The target is an Hcp1 family type VI secretion system effector from Burkholderiaceae. The site is a face of beta strands with an adjoining loop, and the binder is a 64-residue miniprotein. All structures and binding outcomes here are computed predictions, and none comes from an assay.

Target sequence: MSDTNIFMKIAGVKGEAAAAGHVGEIDVLSWQWEMHQDARGESRHKRATIENMNFVQRVNLASSSLLQMLLQNTVASEGVLTVLAPNAQSSTTPLGKIIPPKPTLQIFMKKVMVHRIVPYGTAYGHFENVVISFEEFKREYTPQSIEGVACGVATVLYRMCDD

Starting binder: GLAGMRPYAKGEKDFREWLKSMVIVAKAVLAVLQKEARKNNSPLAQADIRKVKDDIAEAQRLLQ

The predicted pose of the binder on its target:
């Protein structure tokens, strides 16, 4: 099994993930995302600022596609960041169908663009920080019990008014 | 050093964004190198770790 529990899917981009339910997605080492509210006092109508998301990957099949998106200012129709619980396991239906483990967090994005790619390499390997934007997101958090049973879904949906 | 990249940036805001991204990726690299050194420690592995730590420290200093 991979050491990573985090995957990025971007429409039209093929990575090297092998995990059940995520084959061909991007294995993600880490990610960061920021949102903040700068409104003070009387300005309760000011919208929060949603910053771009970034992730770290090893150089892989996706690296060329992501660079091409950046160079051509390409818009991918959708993206999905998926975070699995540390002990997530596949299950099998009575008919033998493999059911991938349920994520604890998913962020669904619309109209994804690549803004920055910062490579960093050593003799050991080559890594990249990739910065993406999107026009809309839906964040779904799924708490799990001690027994791993999902206990509902907490959802935030937001459409940005950029450009 | 990292300050040598400043002339290639499109201003101080762009340079600071590059530094932030570099810190993020360098920290991920450091974690990988440290994990591998626990399995197979060597003077060369420790030299790589030190170089990455120095890059992170320089970037953080420049971001102050």
């Amino acid at each position: 099994m991979s050491d990573t529990n985090i995957f990025m899917k971007i429409a039209g981009v093929k990575g090297e993930a092998a995990a059940a339910g995520h084959v061909g997605e991007i294995d993600v080492l880490s990610w960061q995302w920021e949102m903040h509210q700068d409104a003070r006092g009387e300005s309760r109508h000011k919208r929060a600022t949603i910053e771009n998301m970034n992730f770290v990957q090893r150089v892989n099949l996706a690296s060329s596609s992501l660079l091409q998106m950046l160079l051509q200012n390409t818009v991918a129709s959708e993206g999905v960041l998926t975070v699995l619980a540390p002990n997530a396991q596949s299950s099998t239906t009575p008919l033998g169908k493999i059911i991938p483990p349920k994520p604890t967090l998913q962020i669904f994005m619309k109209k994804v663009m690549v803004h920055r790619i910062v490579p960093y390499g050593t003799a050991y390997g080559h890594f990249e920080n990739v910065v993406i934007s999107f026009e809309e997101f839906k964040r779904e958090y799924t708490p799990q019990s001690i027994e791993g049973v999902a206990c509902g879904v907490a959802t935030v949906l937001y459409r940005m008014c950029d450009d | 050093g990292l300050a040598g990249m400043r002339p290639y940036a499109k201003g101080e805001k762009d340079f600071r964004e590059w530094l932030k991204s570099m810190v993020i990726v360098a920290k991920a690299v450091l974690a990988v190198l440290q994990k591998e050194a626990r399995k197979n420690n060597s003077p060369l592995a420790q030299a790589d770790i030190r170089k990455v730590k120095d890059d992170i420290a320089e970037a953080q200093r420049l971001l102050q």

The binder's second helix initially lay across the target's Val56, Val118, Tyr120, Phe127 and Asn129, with its ends reaching Arg116 and the loop residue Tyr124. The third helix also met Tyr120. Each step mutated the running best, at first the starting binder, and was compared with it.

Step 1 changed the binder's Ala26 to Ile and Val29 to Ile. Both had rested against the target's Tyr120, and Val29 also touched Phe127. Predicted binding was reduced. The isoleucines kept the same partners, while the hydrogen bond from binder Ser21 to target Asn129 moved from side chain to backbone. Extra bulk may have nudged the helix, though neither mutation can be singled out.

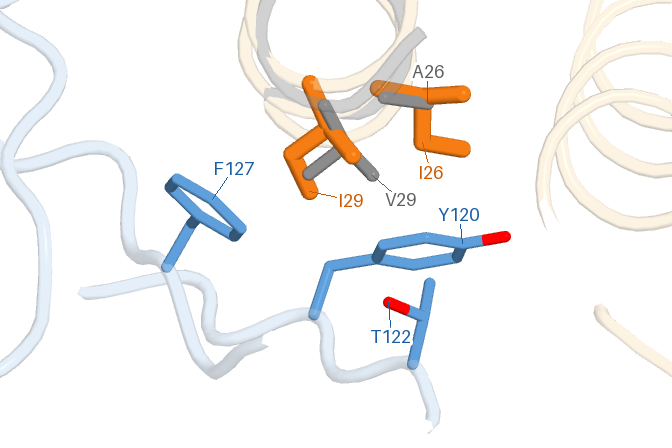
Val29 to Ile and Ala26 to Ile near Tyr120, Thr122 and Phe127, with old side chains gray, new ones orange and target residues blue. The close-ups each come from a single predicted structure, whose polar contacts are dashed; the text counts only contacts that most of the models share.

Step 2 changed Ala28 to Met and Asp55 to Phe. Ala28 had touched the target's Val56, and Asp55 had lain against Tyr120 and hydrogen-bonded to it. The variant came out far behind in the prediction, with no reliable bound arrangement. Phenylalanine cannot make that hydrogen bond and methionine needs more room than alanine, so either could be responsible.

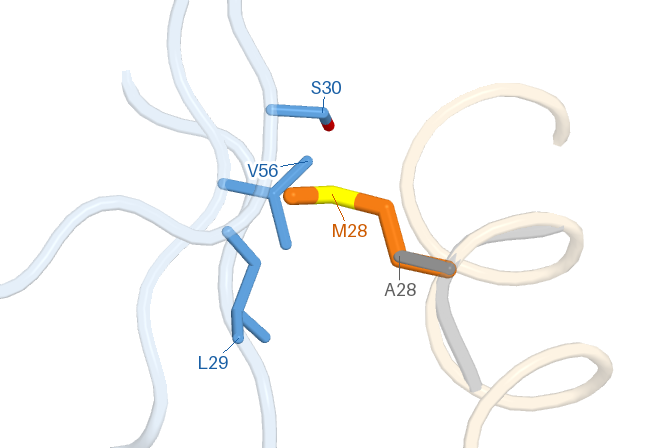
Ala28 to Met, overlaid on the earlier design's pose, near the target's Leu29, Ser30 and Val56.

In step 3, Ile24 to Tyr was paired with Ala28 to His. The old residues had contacted the target's Gln32 and Asn129, and Val56, respectively. The modelled interaction got much weaker, and the binder could not be placed with confidence. Rings on neighbouring turns of the helix may be too bulky to lie against these strands.

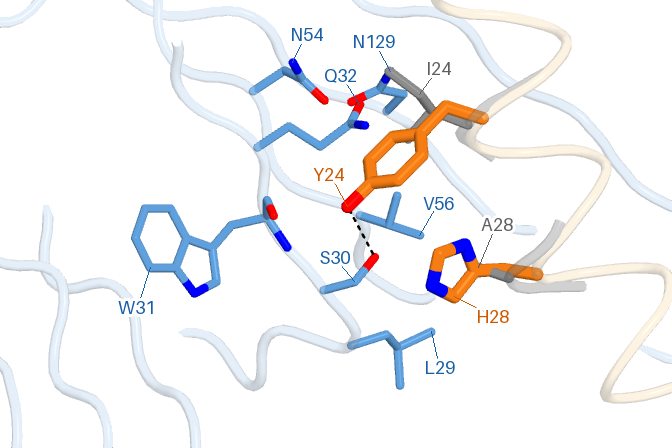
Ile24 to Tyr and Ala28 to His near the target's Ser30, Gln32, Asn54, Val56 and Asn129.

Step 4 combined Val25 to Ile with Asp55 to Ser. Val25 had nestled among the target's Tyr120, Phe127, Glu128 and Asn129, while Asp55 bonded to Tyr120. The pair was predicted to be harmful. Ile25 kept valine's neighbours, but Ser55 made no lasting contact, and binder Ala26 also left Tyr120. Serine is probably too short to stand in for aspartate, although the two effects were not separated.

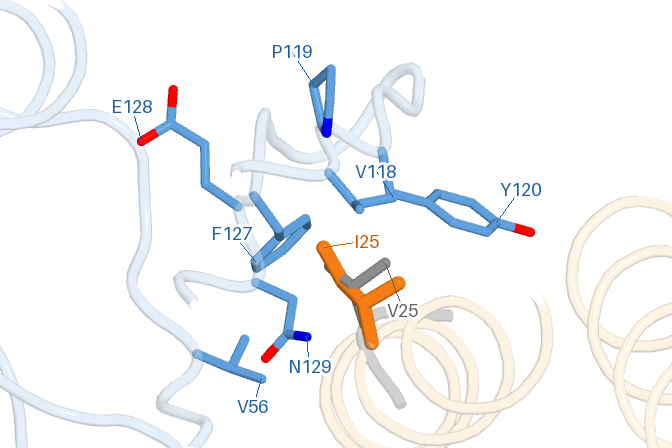
Val25 to Ile among the target's Tyr120, Phe127, Glu128 and Asn129.

Step 5 tried Ile24 to Tyr, at the contact with the target's Gln32 and Asn129, alongside Asp55 to Trp, at the hydrogen bond to Tyr120. Predicted binding was sharply reduced, and no dependable complex emerged. Crowding at either position, or loss of the aspartate's bond, could account for it.

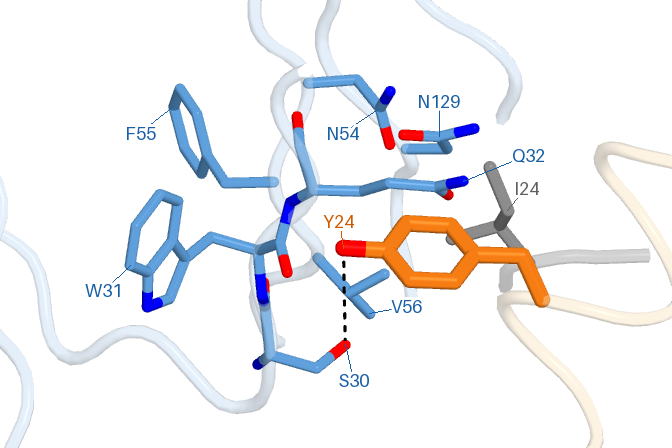
Ile24 to Tyr near the target's Gln32, Asn54 and Asn129.

Step 6 changed Asp14 to Tyr and Ala26 to Asp. Asp14 had formed a salt bridge with the target's Arg116, and Ala26 had sat against Tyr120. This was predicted to weaken binding greatly, leaving the binder's position uncertain. The pair removed a charge partner and put a carboxylate at a nonpolar contact, where shedding its water would probably be costly.

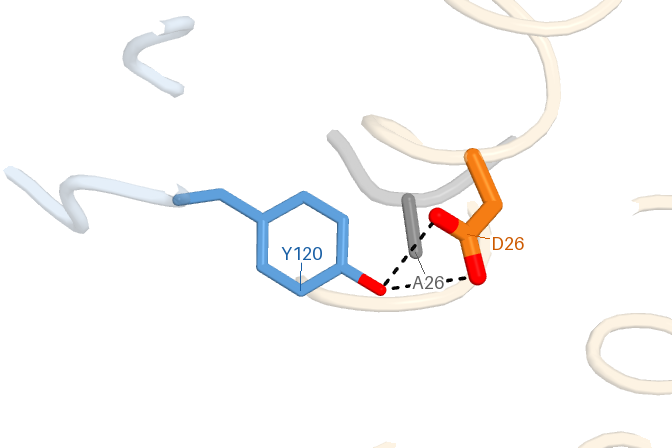
Ala26 to Asp beside the target's Tyr120.

Step 7 brought Trp18 to Pro and Leu33 to Asn, replacing side chains that had covered the target's Val118 and Tyr124, respectively. The variant fell behind in the prediction. Pro18 touched Arg116 instead, Asn33 only grazed Thr122 and Tyr124, and the salt bridge from binder Asp14 disappeared. New hydrogen bonds from the third helix to Thr122 and Tyr124 apparently could not offset the lost hydrophobic surface, and proline may also have strained the second helix.

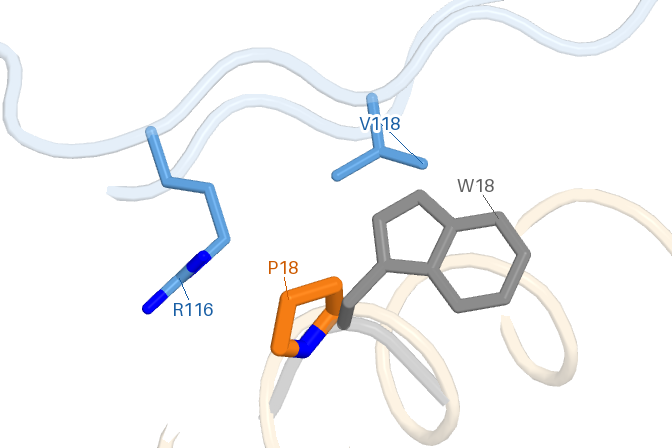
Trp18 to Pro near the target's Arg116 and Val118.

Step 8 made a single mutation, Asp14 to Asn, at the salt bridge with the target's Arg116. Predicted binding was essentially unchanged, and the running best stayed as it was. Asn14 hydrogen-bonded to the same arginine, suggesting that a neutral polar partner is enough here.

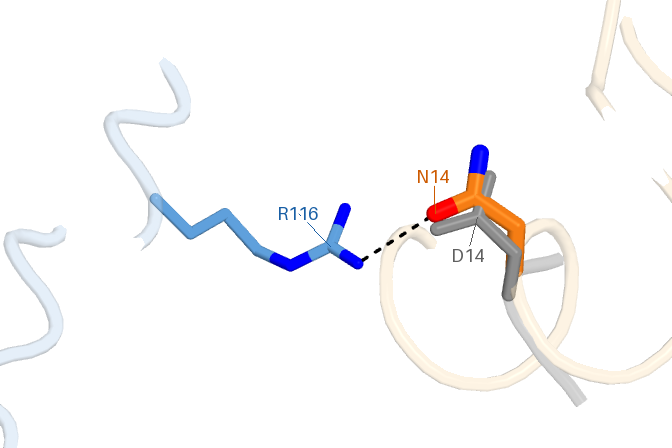
Asp14 to Asn beside the target's Arg116.

Step 9 changed Asp48 to Glu in the third helix, where the aspartate had made no consistent target contact. Predicted binding was improved, and this became the running best. Glu48 lay against the target's Ala123 and Tyr124, although binder Val32 and Glu36 lost some contact with that tyrosine. The charge was the same, so the extra methylene probably helped by letting the side chain reach the loop.

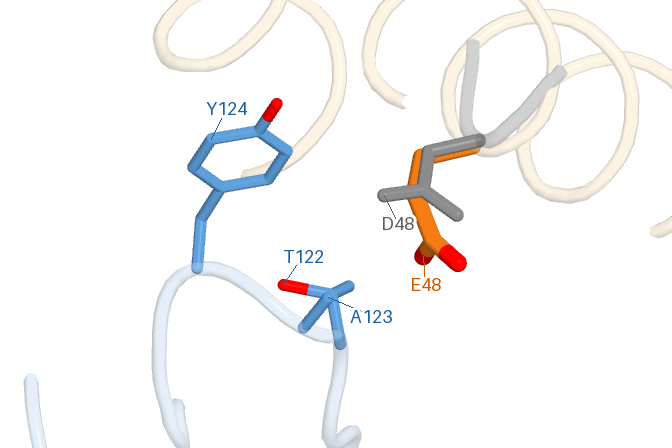
Asp48 to Glu near the target's Thr122, Ala123 and Tyr124.

Step 10 paired Met22 to Trp with Lys51 to Tyr. Met22 had leaned on the target's Tyr120, which Lys51 only brushed. The modelled interaction got weaker. Trp22 spanned Val118 and Tyr120, but Tyr51 found no steady partner, binder Glu48 came off the loop and binder Val52 left Tyr120. One or both rings may have displaced the third helix.

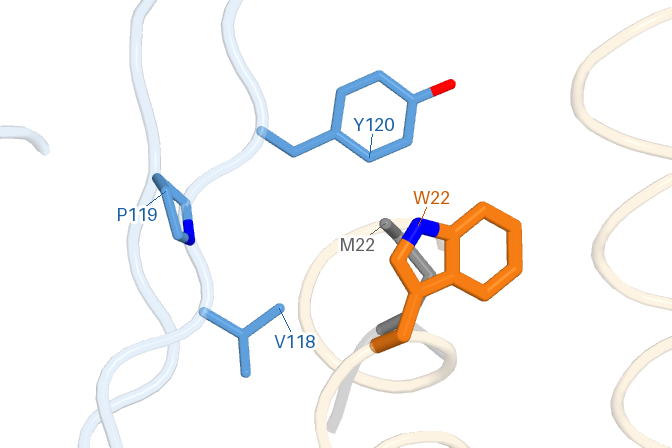
Met22 to Trp near the target's Val118, Pro119 and Tyr120.

In step 11, the mutations were Trp18 to Asp, at the contact with the target's Val118, and Asp55 to Lys, at the bond to Tyr120. Together they were predicted to be very harmful. Asp18 formed a salt bridge with Arg116, but it no longer covered Val118, Lys55 scarcely reached Tyr120, and binder Glu48 lost Ala123. A new charge pair seems to have been poor compensation for those losses.

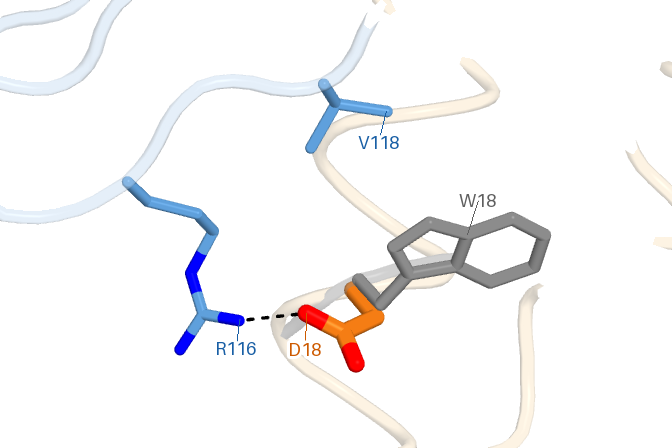
Trp18 to Asp near the target's Arg116 and Val118.

Step 12 changed only Ala28 to Leu, opposite the target's Val56. It came out behind in the prediction. Leu28 touched both Val56 and the target's Leu29, but binder Ile24 lost Asn129, and Ser21 again bonded to Asn129 through its backbone instead of its side chain. A larger residue here probably shifts the helix, which would also fit the methionine and histidine variants.

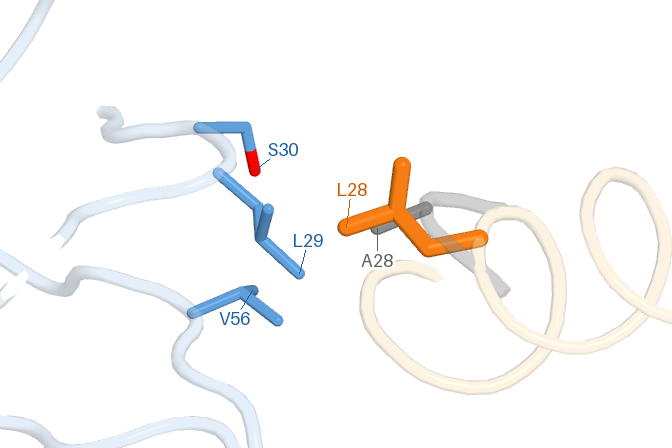
Ala28 to Leu near the target's Leu29, Ser30 and Val56.

Step 13 changed Arg61 to Gln, late in the third helix, where the arginine had no regular contact with the target. The mutation was predicted to be harmless but offered no clear gain, and it was not kept. Glutamine made no steady contact either, as expected away from the interface.

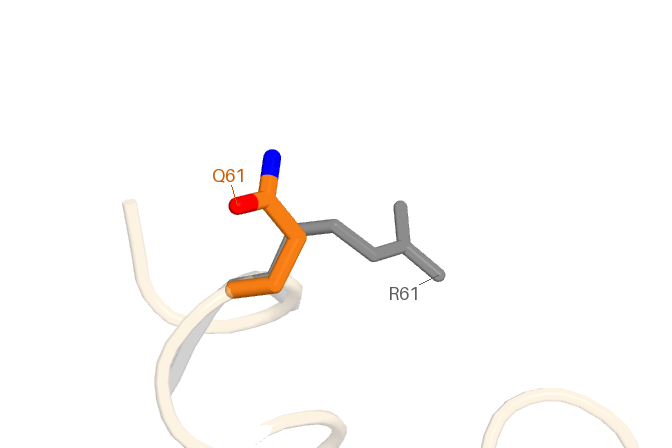
Arg61 to Gln, with no target residue close enough to be drawn.

Step 14 combined Lys51 to Arg with Val52 to Thr. Lys51 had skimmed the target's Tyr120, and Val52 had rested against it. The pair was predicted to strengthen binding and joined Glu48 in the running best. Arg51 hydrogen-bonded to the backbone of the target's Gly121, Thr52 stayed against Tyr120, and binder Glu48 gained contact with Thr122. Arginine's long reach suits a backbone carbonyl and threonine preserves valine's shape, but their separate contributions are unknown.

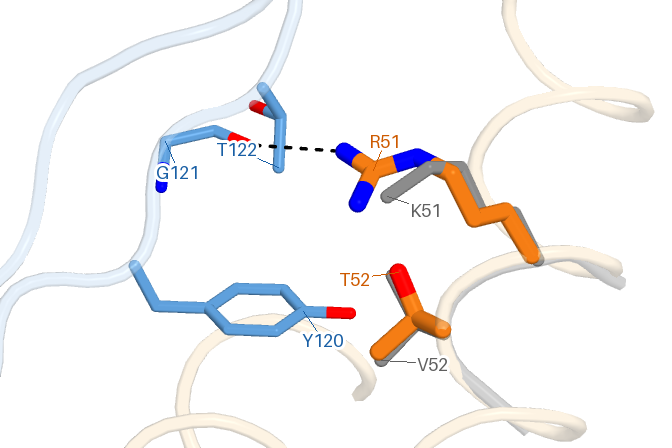
Lys51 to Arg and Val52 to Thr near the target's Tyr120, Gly121 and Thr122.

Step 15 brought together Val25 to Ile, amid the target's Tyr120, Phe127, Glu128 and Asn129, and Arg61 to Gln, away from the interface. This variant came out ahead in the prediction, and both mutations were carried forward. Ile25 kept the same partners and binder Arg51 settled against Tyr120, while Ile24 lost Asn129.

Since Gln61 had made little difference on an earlier design, fuller packing by Ile25 is a plausible explanation, though it was never tested alone. In step 4, its partner Ser55 or the different background may have masked any benefit.

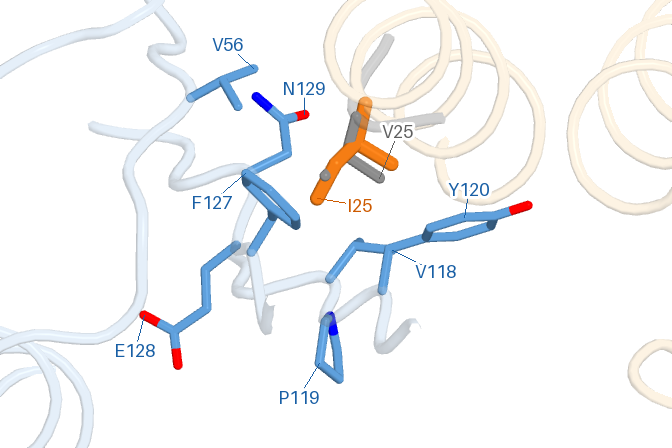
Val25 to Ile surrounded by the target's Val56, Tyr120, Phe127, Glu128 and Asn129.

Step 16 changed Leu33 to Tyr, where the leucine had lain against the target's Tyr124. Predicted binding was reduced. Tyr33 touched Thr122, Tyr124 and Phe127 and hydrogen-bonded to Thr122 and the Gly125 backbone, while binder Val32 lost Phe127. These contacts do not readily explain the outcome, although the ring may have crowded the existing fit.

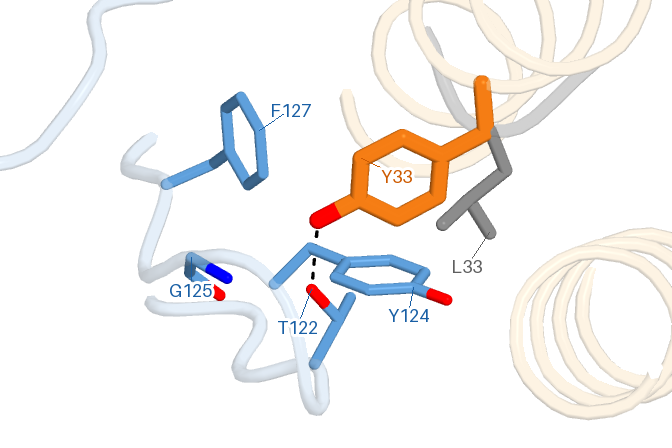
Leu33 to Tyr near the target's Thr122, Tyr124, Gly125 and Phe127.

Step 17 paired Leu44 to Phe with Ala45 to Gln. In the running best, Leu44 touched the target's Ala123 and Tyr124, and Ala45 lay against Tyr124 and bonded to it through the backbone. The modelled interaction became weaker. Phe44 hardly met Tyr124, and Gln45 kept its contact but lost the bond. Hydrogen bonds from binder Ser42 to Tyr124 and from Glu48 to the Ala123 backbone also vanished, suggesting that the added bulk held the helix away from the loop.

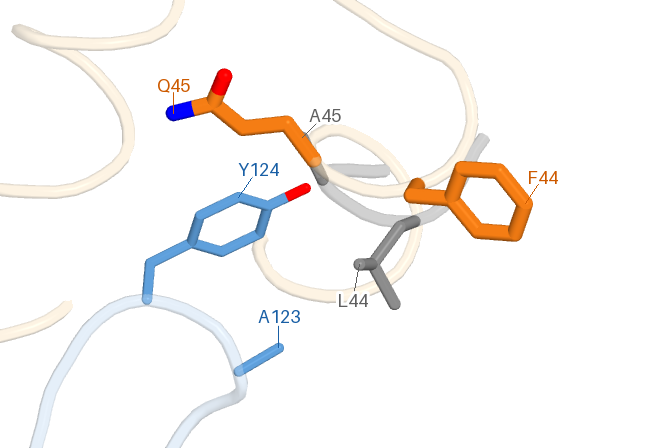
Leu44 to Phe and Ala45 to Gln beside the target's Ala123 and Tyr124.

Step 18 changed Ala9 to Phe in a binder loop, where the alanine had no stable target contact. Predicted binding stayed about the same, and the mutation was not kept. Phe9 only brushed the target's Arg116, probably too lightly to matter.

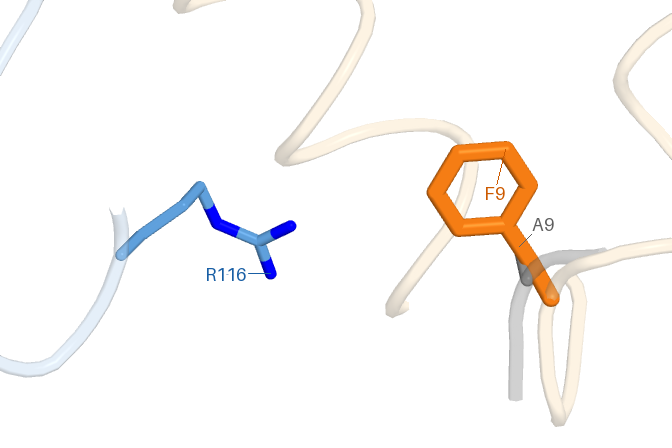
Ala9 to Phe near the target's Arg116.

The best design overall was the one from step 15, carrying Val25 to Ile, Asp48 to Glu, Lys51 to Arg, Val52 to Thr and Arg61 to Gln. Its predicted binding was far better than the starting binder's, and its interface was modelled with confidence.

Final binder: GLAGMRPYAKGEKDFREWLKSMVIIAKAVLAVLQKEARKNNSPLAQAEIRRTKDDIAEAQQLLQ

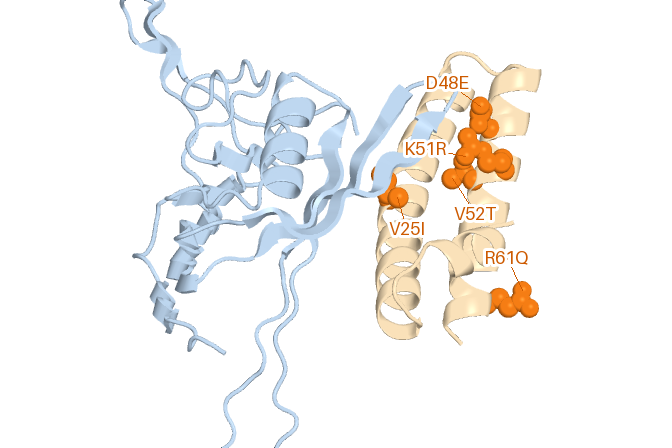
The whole final complex, with the target pale blue, the binder pale orange and the side chains that differ from the start as orange spheres.

For this target, the predictions favor a binder that surrounds Tyr120 and holds the Thr122 to Tyr124 loop. From the second helix, that meant modest nonpolar side chains: Met22, Ile25, Ala26 and Val29 against the target's Tyr120, Ile25, Val29 and Val32 against Phe127, and Leu33 against Tyr124. Binder Trp18 covered Val118, Ser21 bonded to Asn129, and a small Ala28 faced Val56. At binder position 14, aspartate and asparagine served about equally opposite Arg116.

From the third helix, the predictions favor polar side chains with enough reach: Glu48 to the target's loop, Arg51 to Tyr120 and the Gly121 backbone, and Asp55 bonded to Tyr120, with a compact Thr52 alongside. Binder Leu44 and Ala45 let this helix sit close to Tyr124.

The predictions argue most directly against leucine at binder position 28 and tyrosine at 33, each of which fell behind on its own despite adding contacts. Every variant that replaced Asp55 or Trp18, put a ring at 22, 24 or 44, or altered Ala26 also fell behind, but each carried a second mutation, so those warnings are less certain.